Designing an antibody against a Bacteroidota hotdog fold thioesterase

The site on this thioesterase mixes greasy side chains with charges of both signs, spread over strands, loops and a little helix. An antibody has to cover the hydrophobic parts while repaying every polar group that it takes out of water.

Target sequence: MSSIWKNKFTKETFDSICKSTLAEHLEIELVEVGEDYLKLKMPINEKTKQPMGLLHGGASLALSESAGSIASAMCVDNPFNQQPVGVEINGNHLRSATSGYANSVTKPIKIGRTLHVWNTEIFDDEGRLLCTSRLTIMIVKN

Starting antibody Fv: VH: QVQLQQPGAELVQPGTSVRLSCKASGYSFSYYDIHWVKQRPGQGLEWIGEIDPLDGGTNYNEKFKTKATLTVDKSSSTAYMQLSSLTSEDSAVYYCTREDSSDGSHGYWGQGTLVTVSA VL: DIQMTQSPASLSASVGETVTITCRASGNINNYLAWYQQKQGKSPQLLVYNTDNLADGVPSRFSGSESGTQYSLKINSLQPEDFGSYYCQHDSSTTTTFGSGTKLELK

This is the structural model for those sequences.
């Protein structure tokens, strides 16, 4: 199967892009760039928990937004000139978690010239589904 | 290993219809649009239209809007183009192509189907 | 819709020469322009996309450029395998337009 990516990011590139941003603050890490999927992870800790000690649903969607935005950036020739911009995200929070990592897997639904649609599923360390989400990205030419 | 497989030739009678196929392999069919292009012998490339395999949405060149009908079968990863009311002007090679994301270029082309309309 | 005016329609050249083929857009196309090579009896092959990016495997003697609404494909030091037809192409969100083509023939 051929790759969907124009430019795969290394961990070094991912870390550089995330420096001094929300993704760094939430400690989101690049795990793997596959041929048609992207894996990230985010720790479940005091920064990502809600008041009852569970993984915050908003933090899960921040992980999903980050994953889809990075995936879109990897699908264009120059993300500086073809800038991915979030349009809409929705998600269903299906299981709580209190420790370990939120492990995301992002796959395309559509990779169009002006719109990308990404599906992201988030799992705990035991592979149980925590969240399913969809992100719509618009590609804005500068 | 992206491939778009087309039959080599179709011999058809004037006034009839023909349905051309384009079988995609080596990638996820629903991710990218499929385009169709006409080339008469010794002439240039003419865009016919495009189809989004995800939802079946189409865009046509106005010149071909009543001549061509584009469809897809997601279960077989196959795009189809039906040409109706065939005349000698429809004798040509017809290519299917896959649009690249982000730039609209066509990096993958089928080998083309030669349609010959003869009495 | 955007019209693409390609010139020249035909061009004769010798091996080793440098040639330039042009396409002029009728309006702003934001450098969404591609170039294709088609050899006799074969499918077109992508050479250049986004005005100046070479497709994988395309020799560096090919280059694309722009000036305003005029887009150019330059072939330095022609080789025997470069003879054939060349087409520009622009894709909008709803339509795709090819230039009329340039036949590059051995002098």

Binder residues carry HC or LC, for heavy or light chain, and are numbered sequentially along each chain; residues without a chain label belong to the target. All structures and binding effects here are computed from modelled interfaces, and none is measured. Each mutant is compared with the parent, the best design up to that point.

Problem. HC D103T replaces an acid in CDR-H3 with a neutral, branched side chain. What happens to binding?

Solution. Predicted binding is reduced. HC Asp103 lies near the like-charged Asp77, so removing its charge looks sensible, but the mutant cannot be placed with confidence. Losing the charge is evidently not enough, and threonine's shape may suit this loop poorly.

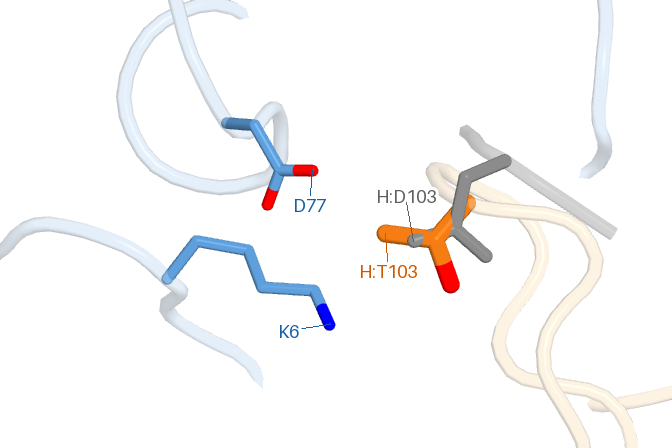
HC D103T beside Lys6 and Asp77, with the old side chain gray, the new one orange and target residues blue. In every panel, a dashed line is a polar contact in that particular model; the text counts only contacts that most of the models share.

Problem. How does the longer amide of HC S102Q fare, one position earlier?

Solution. It reduces predicted binding. HC Ser102 rests against Val76, and its backbone hydrogen-bonds to Gln82. The mutant's pose is uncertain, so crowding by glutamine is only a possible explanation.

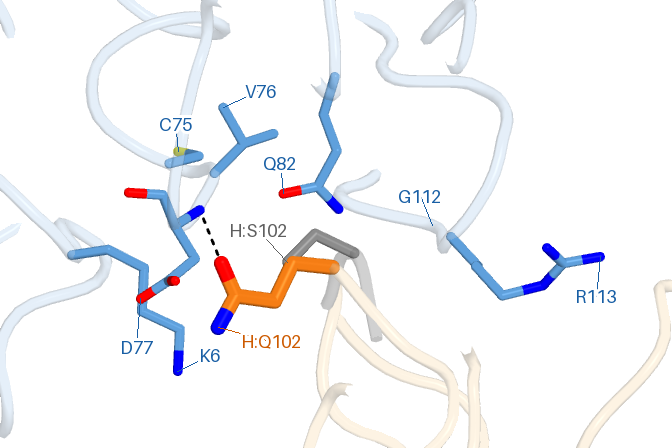
HC S102Q with Val76, Asp77 and Gln82.

Problem. What about an aromatic ring at the same position, HC S102Y?

Solution. Again predicted binding is reduced. No reliable pose emerges to show what becomes of the Val76 and Gln82 contacts. Two chemically different, larger residues both do worse, which suggests that space here is tight.

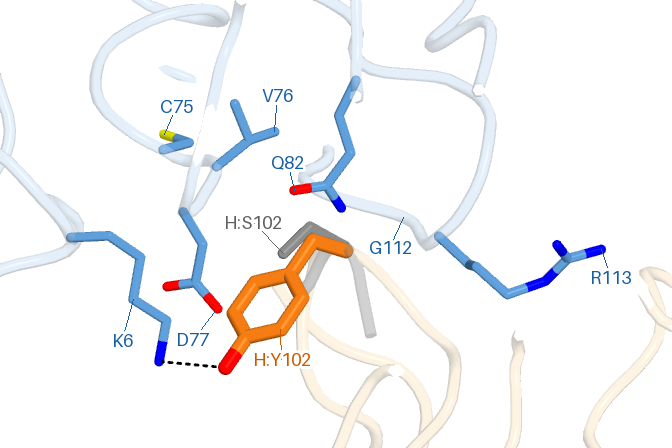
HC S102Y with Val76, Asp77 and Gln82.

Problem. HC S101D adds a negative charge to CDR-H3. What follows?

Solution. Predicted binding is reduced. HC Ser101 lies against Ile111, and a carboxylate would plausibly pay to shed its water beside that hydrocarbon. The modelled complex is too uncertain to confirm this.

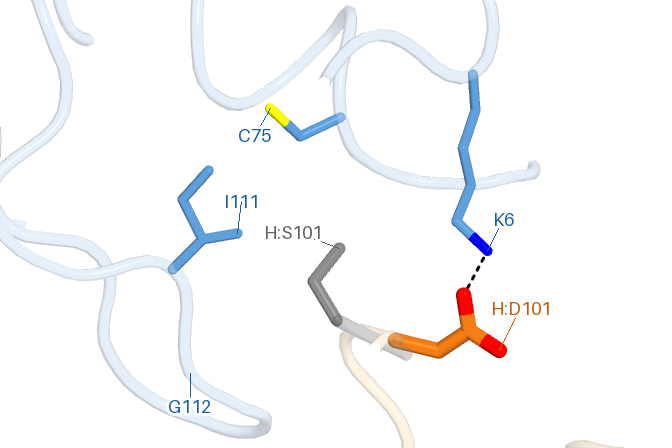
HC S101D with Lys6, Ile111 and Gly112.

Problem. In CDR-H1, HC Y32W exchanges one aromatic residue for a bigger one. Does it matter?

Solution. Yes, predicted binding is reduced. HC Tyr32 packs against Ile111, whereas the tryptophan mutant has no dependable pose. The wider indole may not fit the same space.

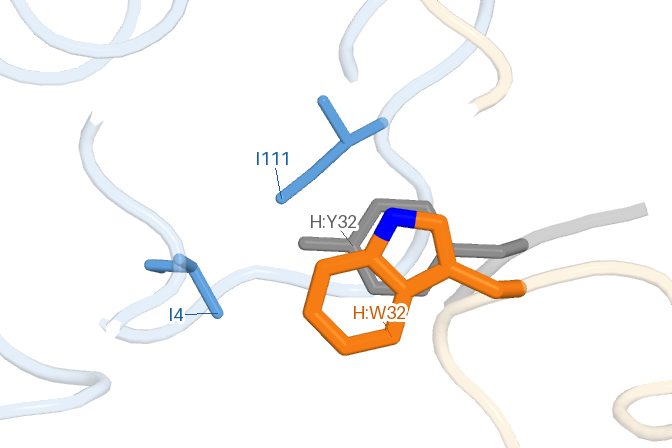
HC Y32W with Ile4 and Ile111.

Problem. What does HC Y27Q do by removing a ring from CDR-H1?

Solution. Predicted binding is essentially unchanged. The tyrosine only brushes Met1 and Ser2, and the glutamine only Met1, so there seems to be little at stake. The parent stays.

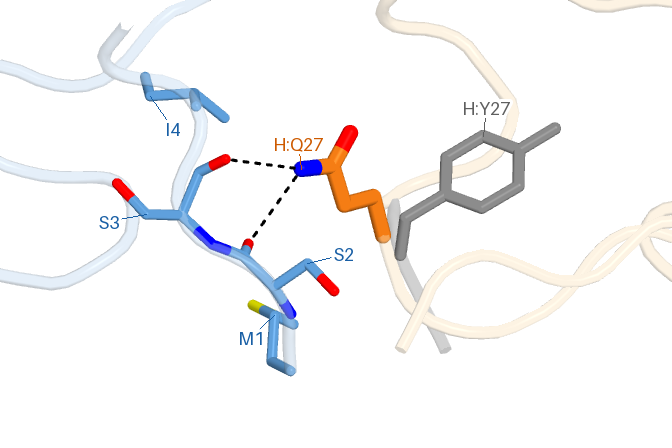
HC Y27Q with Met1, Ser2, Ser3 and Ile4.

Problem. HC G104W puts the largest side chain where CDR-H3 has none. What is the effect?

Solution. Predicted binding is about the same. Glycine hardly reaches Arg113, while tryptophan lies against it and hydrogen-bonds to its backbone. HC His35, HC Glu50 and HC Glu99 also engage that arginine, and LC Asn30 loses its backbone hydrogen bond to Lys141. Added contacts need not add up to a gain, and the edit is dropped.

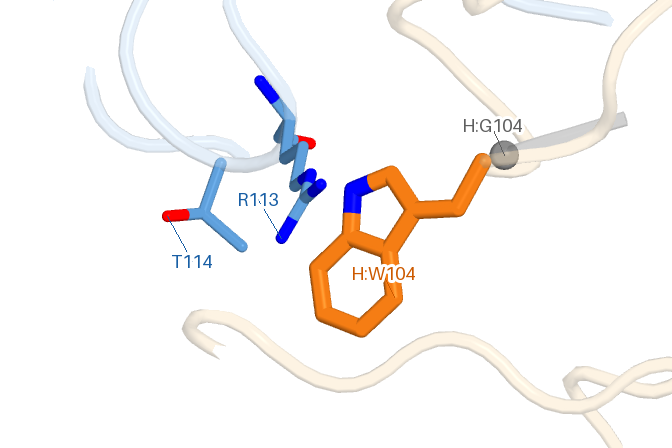
HC G104W with Arg113 and Thr114.

Problem. How does HC L54Q, a change from greasy to polar in CDR-H2, compare?

Solution. It leaves predicted binding unchanged. Glutamine packs against Ile109 as leucine does, presumably through its methylene groups. Elsewhere HC Tyr31 meets Asp36 more closely, and HC Glu50 and HC Glu99 engage Arg113, without net benefit. The parent keeps leucine.

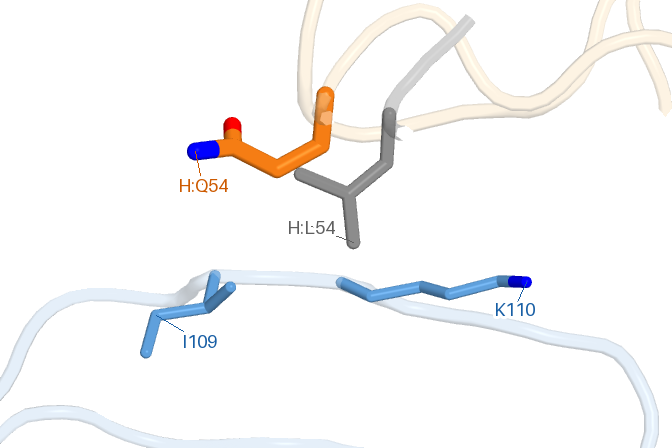
HC L54Q with Ile109 and Lys110.

Problem. LC Y32D trades a ring in CDR-L1 for a short acid. What results?

Solution. Predicted binding is improved. Tyrosine simply packs against Lys141, whereas aspartate keeps that contact and adds a salt bridge. The charge pairing probably outweighs two losses, the HC Ser102 packing on Val76 and the LC Asn30 backbone bond to Lys141. This mutant becomes the parent.

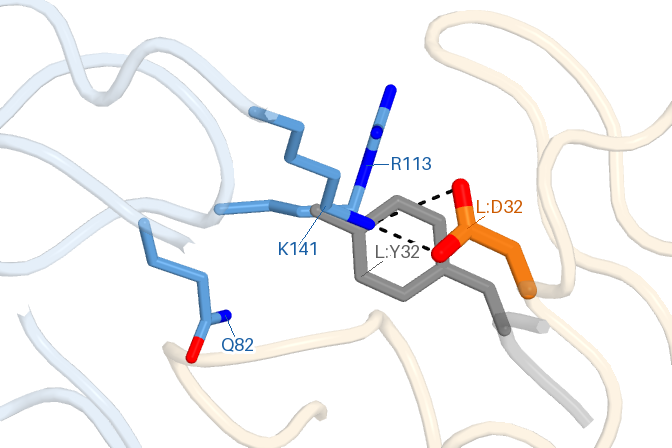
LC Y32D with Gln82, Arg113 and Lys141.

Problem. What does the larger ring of HC Y31W do in CDR-H1?

Solution. Predicted binding is unchanged. Both residues pack against Ile4 and Pro108 and share a backbone hydrogen bond with Ile111. Tryptophan gives up packing on Ile111, lies against Asp36 instead of hydrogen-bonding to it, and bonds to the Pro108 backbone. LC Asp32 gains a salt bridge with Arg113, while HC Gly26 loses its backbone bond to Ser2. The exchange appears even, and the parent stays.

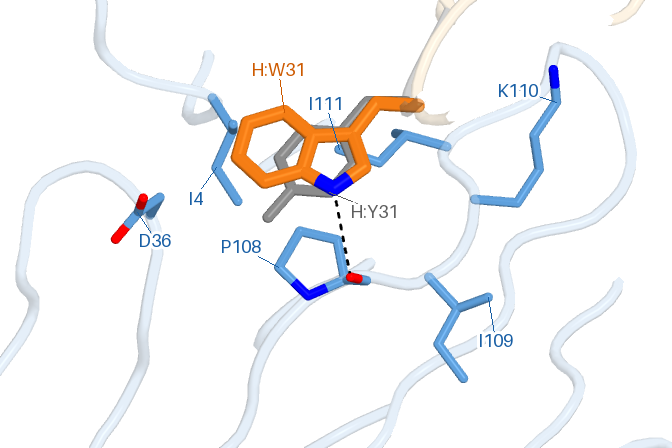
HC Y31W with Ile4, Asp36, Pro108 and Ile111.

Problem. LC D91S takes an acid out of CDR-L3. Which way does binding move?

Solution. The edit improves predicted binding and is carried forward. LC Asp91 forms a salt bridge with Arg113, while serine merely packs against it, so the contacts alone do not explain the gain. Perhaps, with other binder acids nearby, this carboxylate costs more to bury than it returns.

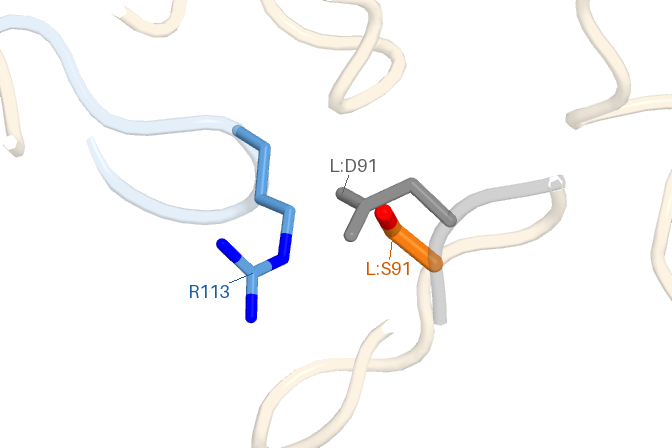
LC D91S with Arg113.

Problem. HC D103N turns the CDR-H3 acid into an amide of similar shape. What happens?

Solution. Predicted binding is improved, giving a new parent. The aspartate now only grazes Gln82, Arg113 and Lys141, but asparagine hydrogen-bonds to Asp77. HC Ser101 gains hydrogen bonds with Ile111 and Arg113 and packs against Gly112. In return, HC Glu50 and HC Glu99 lose bonds to Arg113, and LC Asp32 its packing on Lys141. Asparagine may succeed because it offers a donor while keeping aspartate's shape, though threonine was tested in an earlier parent.

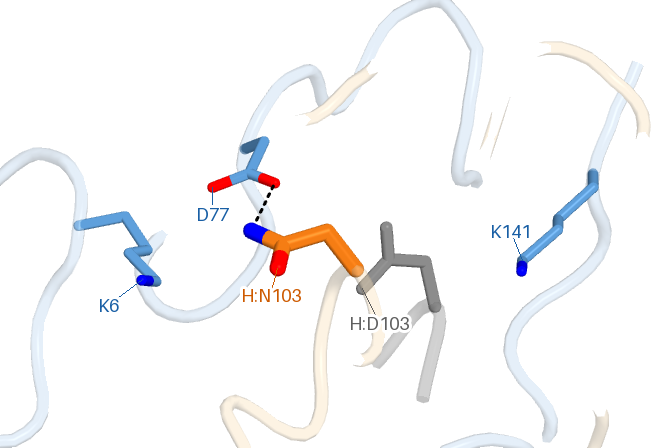
HC D103N with Lys6, Asp77 and Lys141.

Problem. What do HC S30T/Y31W in CDR-H1 and LC N30G/S93D in CDR-L1 and CDR-L3 do together?

Solution. Together they improve predicted binding, and all are kept. HC Thr30 hydrogen-bonds to the Ile109 backbone, which serine scarcely reaches. HC Trp31 again trades the hydrogen bond to Asp36 for packing and a bond to the Pro108 backbone. LC Asp93 makes a backbone hydrogen bond to Arg113, where serine has no lasting contact, and neither LC Asn30 nor LC Gly30 holds the target steadily. HC Gly26 lets go of Ser2, and HC Glu99 stops packing on Arg113. No single edit can take the credit, and HC Y31W alone was neutral earlier.

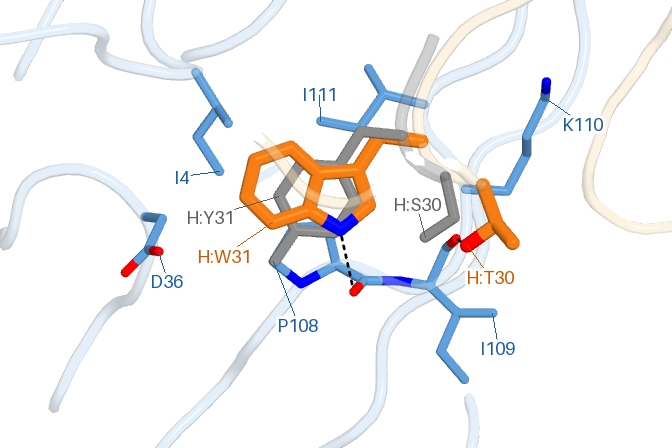
HC S30T/Y31W with Ile4, Asp36, Pro108, Ile109 and Ile111.

Problem. LC T94Y places a ring in CDR-L3. What is its effect?

Solution. Predicted binding stays level. Threonine has no stable target contact, tyrosine only skims Arg113, and HC Thr30 loses its bond to Ile109. The ring seems too peripheral to help, and it is not kept.

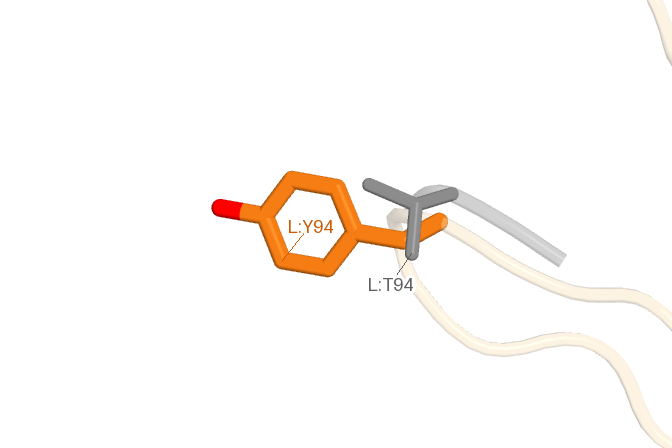
LC T94Y, with no target residue near enough to draw.

Problem. And what of LC T95S, which removes a methyl group next door?

Solution. Predicted binding is unchanged. Neither residue makes lasting contact with the target, and new packing of LC Asp93 against Arg113 brings no evident benefit. The parent stays.

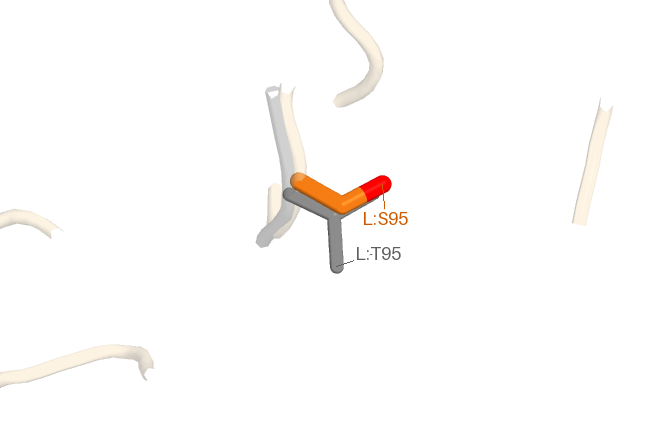
LC T95S, with no target residue in drawing range.

The best design overall carries HC S30T/Y31W/D103N and LC N30G/Y32D/D91S/S93D. Its predicted binding is greatly improved over the start, and its interface is modelled with confidence.

Final design: VH: QVQLQQPGAELVQPGTSVRLSCKASGYSFTWYDIHWVKQRPGQGLEWIGEIDPLDGGTNYNEKFKTKATLTVDKSSSTAYMQLSSLTSEDSAVYYCTREDSSNGSHGYWGQGTLVTVSA VL: DIQMTQSPASLSASVGETVTITCRASGNIGNDLAWYQQKQGKSPQLLVYNTDNLADGVPSRFSGSESGTQYSLKINSLQPEDFGSYYCQHSSDTTTTFGSGTKLELK

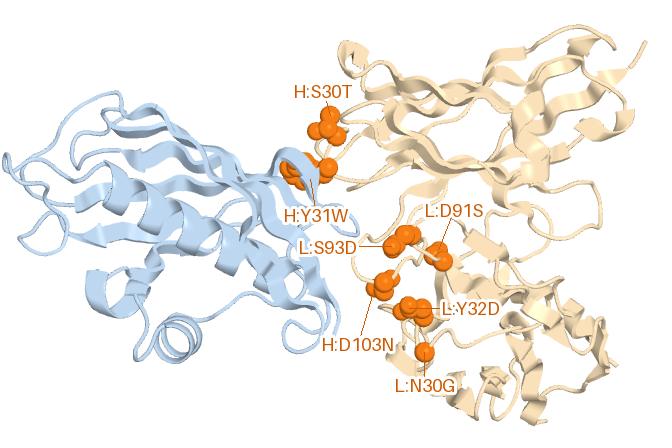
The whole final complex, with the target pale blue, the binder pale orange and side chains that differ from the start as orange spheres.

What does this target want? The predictions favor heavy-chain loops covering the stretch from Pro108 to Arg113. An aromatic at HC 31, tyrosine or tryptophan, lies over Ile4 and Pro108, and HC Tyr32 covers Ile111. HC Thr30 bonds to the Ile109 backbone, while leucine or glutamine at HC 54 can meet its side chain.

Acids answer the basic residues: HC Asp33 and HC Asp52 pair with Lys110, HC Glu50 and HC Glu99 with Arg113, and HC Asp100 with Lys6. Aspartate is also favored at LC 32, although its bridge to Lys141 is not among the final contacts. Around Asp77, the predictions favor neutral donors, namely HC Ser102, HC Asn103 and LC Asn50.

They also favor keeping serine at HC 101 and HC 102, and avoiding acids at HC 101 and LC 91, tryptophan at HC 32, and threonine at HC 103. The edits tried at HC 27, HC 104, LC 94 and LC 95 offer no predicted gain.